# Minibinder edits against a Bacteroidales winged helix-turn-helix protein

A tyrosine on a strand, with hydrophobic side chains and partly polar loops nearby, marked the binding site on the target, a winged helix-turn-helix domain-containing protein from Bacteroidales. Every structure and outcome here was computed, and none was measured.

Target sequence: MDNNQISINADIVLQLMNNTPSGLTYNELKERCHLSDKDLSMAIGWLVRENKIMYLSDLDNDRLYLNVYFYF

Starting binder: SEEKLFEMLSDFIKRMKKLVKKGKEKSFEEKARVFKQIVEMHKNKISKKHLEELLNELDELIEEAKKYGNEKAEEIAKELRKLVEEKKKAQ

Computed backbone of the complex, before any changes:
């Protein structure tokens, strides 16, 4: 996997997050995309590093959200 | 967009009600802090109609905190309600 593929996967994830203001758990995100755990984790890491998404604590699992300081 | 911002804030309140019910105080406090930051730092206005809807939802959160006897969550929910009401009046 190269940097282009990580960026393409990150765009897929970002699009899903963009359509889901209420946030998604990792498993919910995985169900909606066709990425392996490895590819999804790298895409999430890319987006978190760019400050485009963030984790917040929730019930049993953390939830991923669009980073409000970047998008609003 | 303003609509996505409202959806996020409204969902935060919904999830905070669940966190009060489950006694997840750390997670509740984290969401409340982010909610407050969003409302305080908002560069674009949230419509008066949406602010009114958030006030109603915050009233529900206050009642949920009372139902479960969570005084800290009740205090925090009242602070959030006051902040949203102040932003509504500023419009």
């Amino acid at each position: 996997m190269d940097n282009n593929q990580i960026s393409i996967n990150a765009d897929i994830v970002l699009q899903l997050m963009n359509n889901t203001p209420s946030g998604l758990t990792y498993n919910e995100l995985k169900e909606r995309c066709h990425l392996s755990d490895k590819d999804l984790s790298m895409a999430i890491g890319w987006l978190v590093r760019e400050n485009k998404i963030m984790y917040l604590s929730d019930l049993d699992n953390d939830r991923l959200y669009l980073n409000v300081y970047f998008y609003f | 967009s303003e609509e996505k911002l409202f959806e996020m804030l409204s969902d935060f309140i919904k999830r905070m009600k669940k966190l009060v019910k489950k006694g997840k105080e750390k997670s509740f406090e984290e969401k409340a802090r982010v909610f407050k930051q969003i409302v305080e730092m908002h560069k674009n206005k949230i419509s008066k109609k949406h602010l009114e809807e958030l006030l109603n939802e915050l009233d529900e959160l206050i009642e949920e905190a009372k139902k479960y006897g969570n005084e800290k969550a009740e205090e925090i929910a009242k602070e959030l309600r006051k902040l949203v009401e102040e932003k509504k009046k500023a419009q």

That tyrosine was target Tyr65, and the 91-residue binder faced the site with its first two helices. Each variant was built on and compared with the template, meaning the best design so far.

Variant 1. K31Y replaced a helix 2 lysine that formed a salt bridge with target Asp58 and a hydrogen bond with Tyr65. The edit was predicted to be tolerated, and the template stayed. The ring met target Leu56 and Tyr65 and kept the hydrogen bond, perhaps only offsetting the lost salt bridge and binder Val34's lost contact with Leu56.

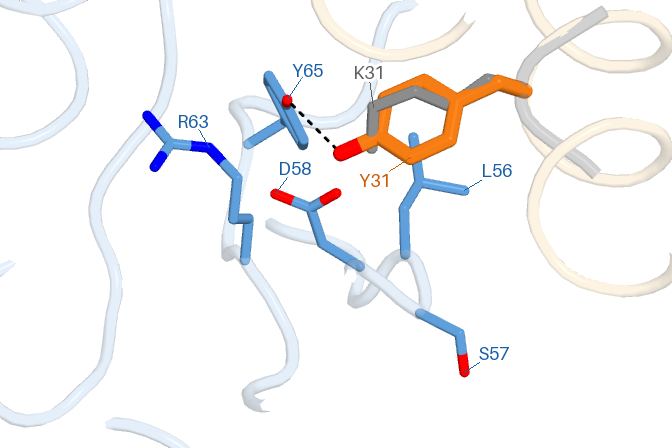
K31Y, with the old side chain gray, the new one orange, and target residues including Leu56, Asp58 and Tyr65 blue. These views use one predicted model apiece and draw its polar contacts as dashes; the description keeps to bonds found in a majority of the models.

Variant 2. I38A shortened a helix 2 isoleucine resting on target Val68. This variant was predicted to bind more tightly and became the template. Ala38 still touched Val68, and binder Val34 now reached it too, suggesting that a smaller side chain let the helix settle closer.

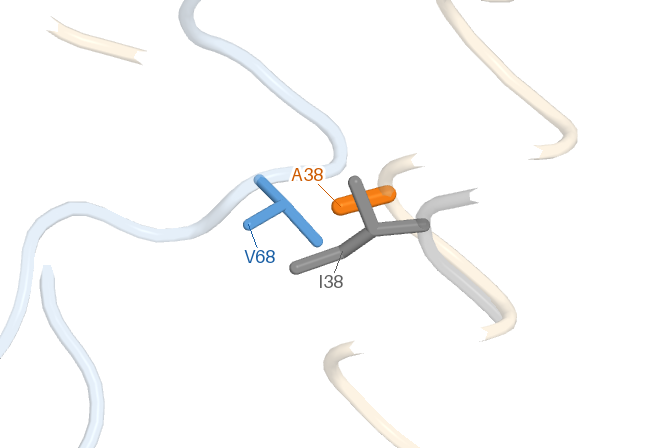
I38A beside target Val68.

Variant 3. E30Q neutralized a helix 2 glutamate that touched target Leu56 and hydrogen-bonded to the backbone and side chain of Ser57. Predicted binding was essentially unchanged, and the edit was not kept. Glutamine made the same contacts, so the charge appeared dispensable in this template.

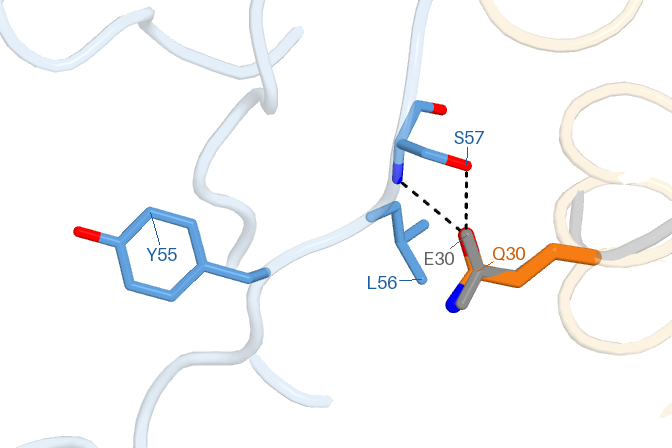
E30Q with target Tyr55, Leu56 and Ser57.

Variant 4. K31Y, now alongside Ala38, again replaced the lysine bridging target Asp58 and Tyr65. It was predicted to be advantageous and was carried forward. Tyr31 lay against target Leu56, Asp58 and Tyr65, hydrogen-bonding to the last two. The Asp58 bond had been absent in variant 1, so I38A may have allowed the ring a better position.

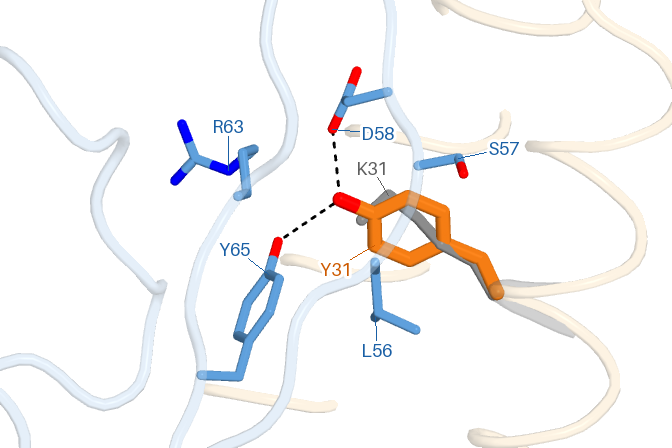
K31Y among target Leu56, Asp58 and Tyr65.

Variant 5. A38D put an acid in place of the alanine against target Val68. Weaker binding was predicted, and alanine stayed. Asp38 still touched Val68, probably at the cost of stripping water from a charge beside a hydrophobic group. Binder Glu30 also lost a hydrogen bond to target Ser57.

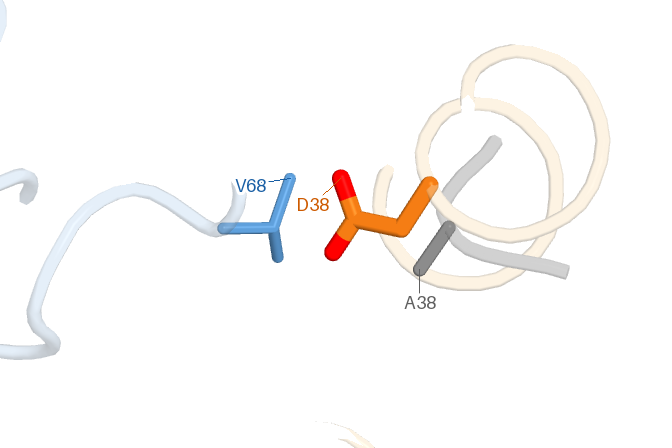
A38D beside target Val68.

Variant 6. D11S/L19S/E30K changed an aspartate contacting target Ser22 and Tyr65, a leucine against Asp58 and Leu59, and the glutamate bonded to Ser57. The set was predicted to be severely damaging and was dropped. Ser11 kept its partners, but Ser19 only grazed target Leu59, Lys30 made no bonds to Ser57, and binder Tyr31 lost its bonds to Asp58 and Tyr65. A looser hold on that target loop was the likely cause, though no edit was isolated.

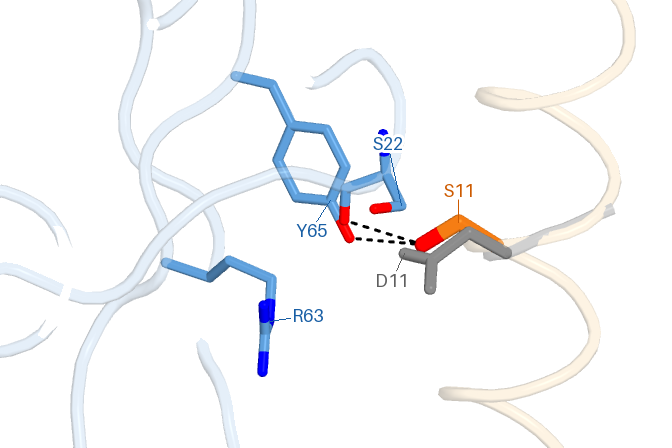
D11S with target Ser22, Arg63 and Tyr65.

Variant 7. F12W enlarged the helix 1 ring lying on target Leu56 and Tyr65. The edit was predicted to be tolerated and was not adopted. Trp12 also reached target Met54 and Val68, while binder Val34 shifted from Val68 to Leu56. The larger ring may have redistributed packing without improving it.

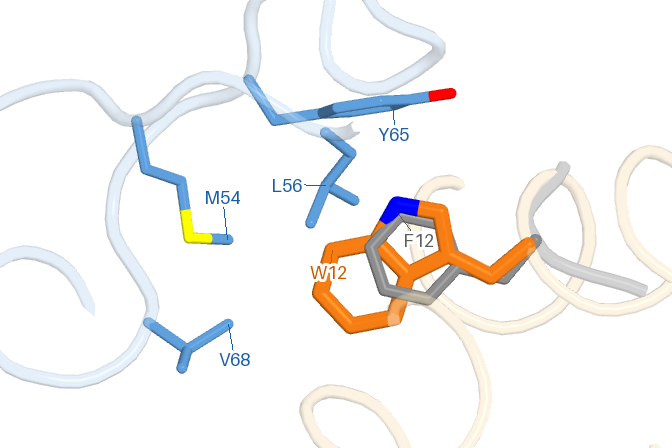
F12W among target Met54, Leu56, Tyr65 and Val68.

Variant 8. S1T/F12I/E30W altered a terminal serine that brushed target Phe72, the ring on Leu56 and Tyr65, and the glutamate at Ser57. The variant was predicted to bind far more weakly and was discarded. It could not be placed reliably on the target, so no contacts explained the result. Losing aromatic packing and hydrogen bonds together was one plausible cause.

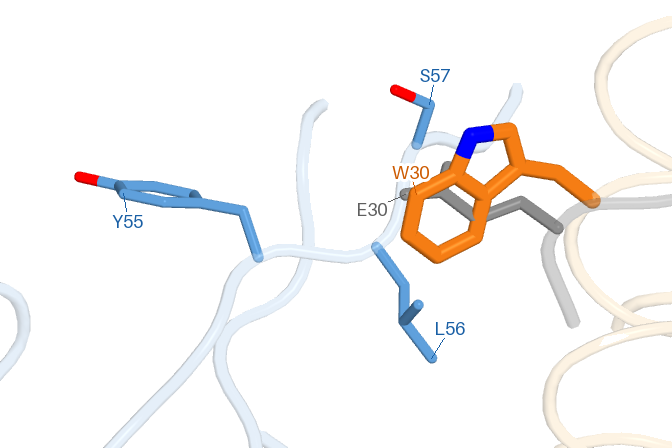
E30W with target Tyr55, Leu56 and Ser57.

Variant 9. V34A/M41L/K78E changed a helix 2 valine on target Met54 and Val68, a methionine on target Tyr69, and a helix 4 lysine without lasting target contact. Together the edits were predicted to be advantageous, and all entered the template. Ala34 touched target Leu56, Leu41 stayed on Tyr69, and Glu78 found no steady partner. Helix 2 may have fitted more snugly, but no single edit could be credited.

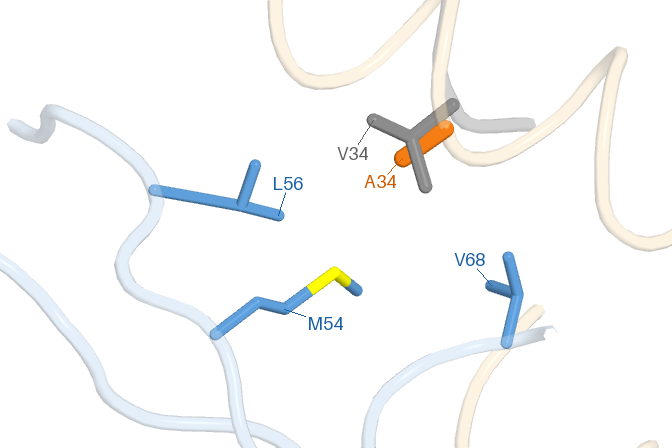
V34A with target Met54, Leu56 and Val68.

Variant 10. D11E/E30L/Y31F replaced three hydrogen-bonding residues, whose respective target partners were Tyr65, Ser57, and both Asp58 and Tyr65. Much weaker binding was predicted, so the template stood. Glu11 touched target Ser22, Leu30 scarcely reached Leu56, and Phe31 lay on Leu56 and Tyr65. All their hydrogen bonds to the target were gone, suggesting that packing could not substitute for them.

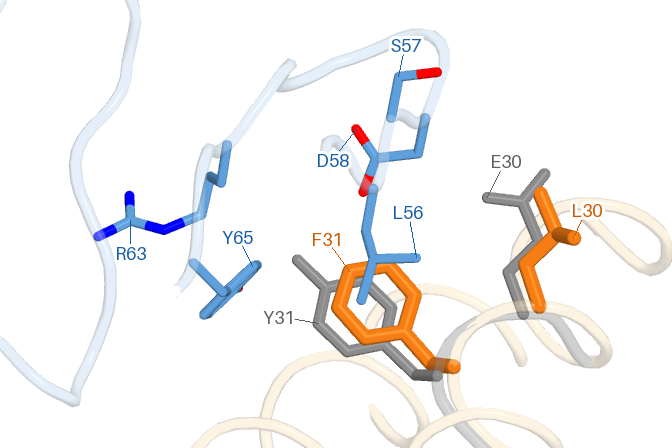
Y31F and E30L with target Leu56, Ser57, Asp58 and Tyr65.

Variant 11. H42K replaced a loop histidine that hydrogen-bonded to the backbone of target Val68 and touched Phe72. The predicted effect was neutral, and histidine remained. Lys42 touched both residues and bonded to the Phe72 backbone instead, apparently an even trade.

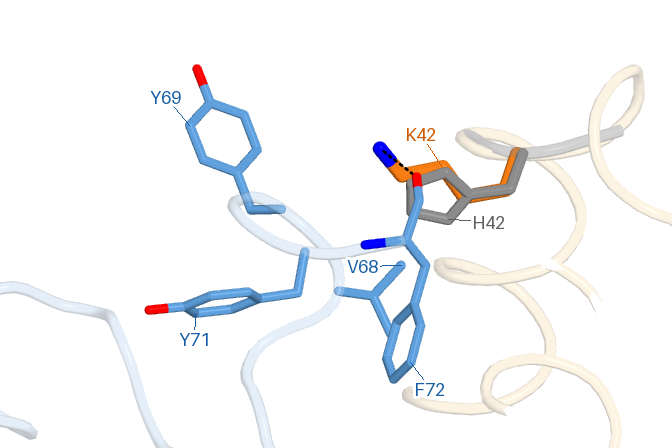
H42K with target Val68, Tyr69, Tyr71 and Phe72.

Variant 12. K22H/E30Q/E75K changed a helix 1 lysine on target Leu59, the glutamate at Ser57, and a helix 4 glutamate with no regular target partner. The combination was predicted to be damaging and was set aside. His22 still touched Leu59 and Gln30 kept both Ser57 bonds. However, Gln30 no longer packed against Ser57 and binder Tyr31 lost hold of target Asp58, either of which may have contributed.

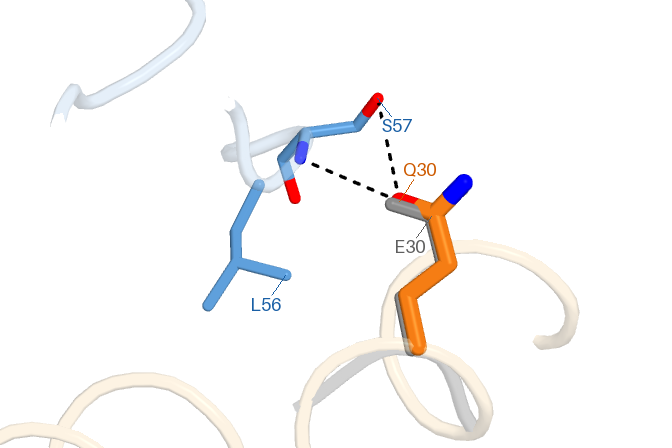
E30Q beside target Leu56 and Ser57.

Variant 13. E30Q alone replaced the glutamate, which in this template both bonded to and rested against target Ser57. The variant was predicted to bind more weakly, and Glu30 stayed. Gln30 retained only the backbone bond. Since variant 3 had tolerated this edit, the intervening edits seemed to have made the position more demanding.

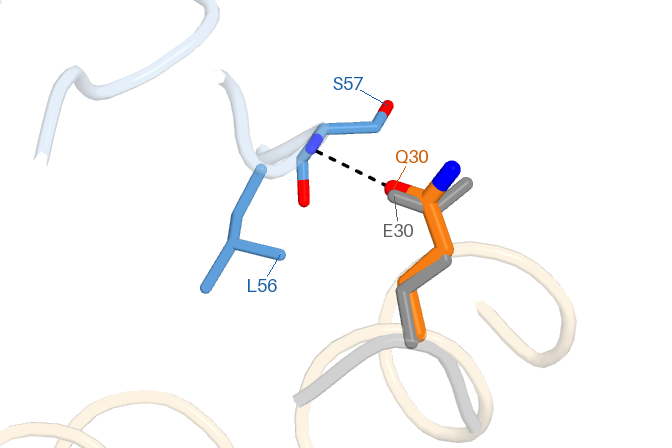
E30Q with target Leu56 and Ser57.

Variant 14. H42K/E57L/E71K changed the histidine on target Val68 and Phe72, plus binder glutamates in helices 3 and 4 that lacked steady target contacts. The set was predicted to be tolerated but was not kept. None of the new residues engaged the target consistently, while binder Asn44 picked up target Phe72, perhaps compensating.

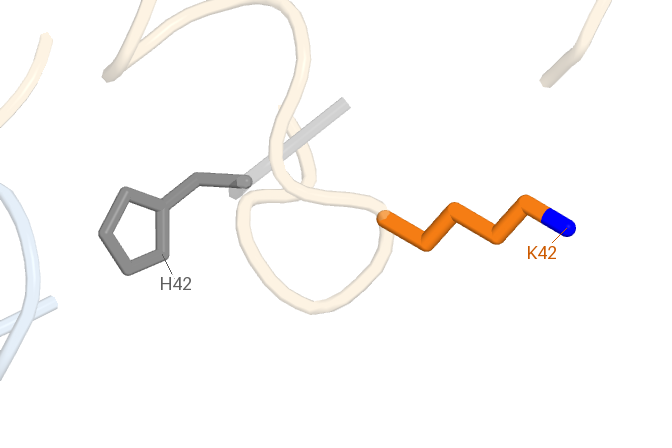
H42K, with the old binder laid onto the new pose and no target residue near enough to draw.

Variant 15. F12L/S27N/L41Y replaced the ring on target Leu56 and Tyr65, a helix 2 serine bonded to the Ser57 backbone, and the leucine on Tyr69. These edits were predicted to be highly damaging and were dropped. Asn27 kept the backbone bond and Tyr41 still met Tyr69, but Leu12 lost target Leu56 and binder Glu30 lost both Ser57 bonds. Those losses probably mattered, though the edits were not separated.

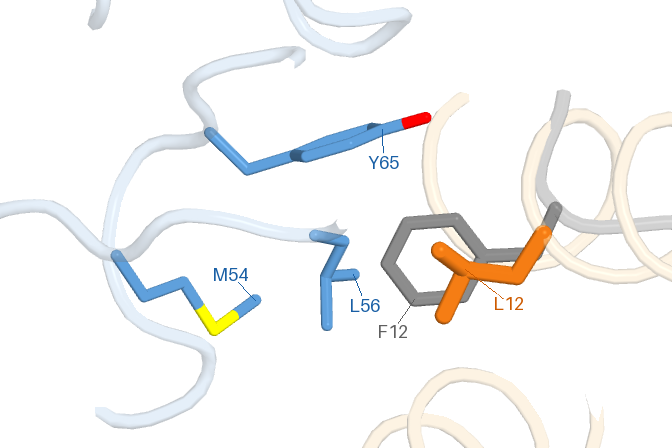
F12L with target Met54, Leu56 and Tyr65.

Variant 16. E7L/F12D/K22I changed three helix 1 residues, lying respectively on target Pro21, on Leu56 and Tyr65, and on Leu59. Binding was predicted to be far weaker, and the template was retained. No dependable bound arrangement emerged, leaving the cause uncertain, although aspartate would be poorly suited to the hydrophobic patch that binder Phe12 had covered.

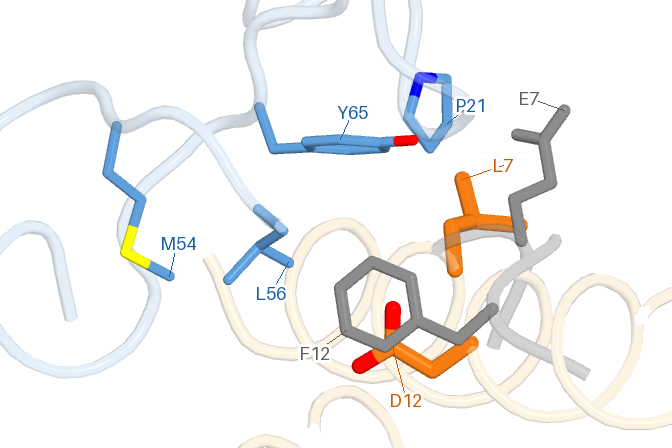
F12D and E7L with target Pro21, Met54, Leu56 and Tyr65.

The best design was variant 9, carrying K31Y/V34A/I38A/M41L/K78E. It was predicted to bind far more tightly than the starting binder, and its interface was modelled with confidence.

Final binder: SEEKLFEMLSDFIKRMKKLVKKGKEKSFEEYARAFKQAVELHKNKISKKHLEELLNELDELIEEAKKYGNEKAEEIAEELRKLVEEKKKAQ

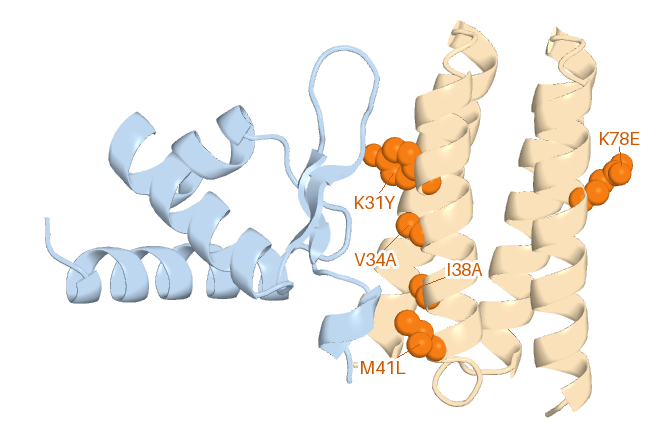
The final complex, with the target pale blue, the binder pale orange, and side chains that differ from the start as orange spheres.

Overall, the predictions favored aromatic residues at binder positions 12 and 31, covering target Leu56 and Tyr65. Phenylalanine or tryptophan served at 12, while tyrosine at 31 bonded to both target Asp58 and Tyr65 once position 38 was alanine. They also favored glutamate at 30 against target Ser57 and a small nonpolar residue at 38 against Val68. Binder Ala34 and Leu41 were supported only as a group with Glu78, and position 42 accepted histidine or lysine. The changes to avoid, on these predictions, were an acid at 38, glutamine at 30 in the final template, and combinations that removed the ring at 12 or the hydrogen bonds to target Ser57 and Asp58.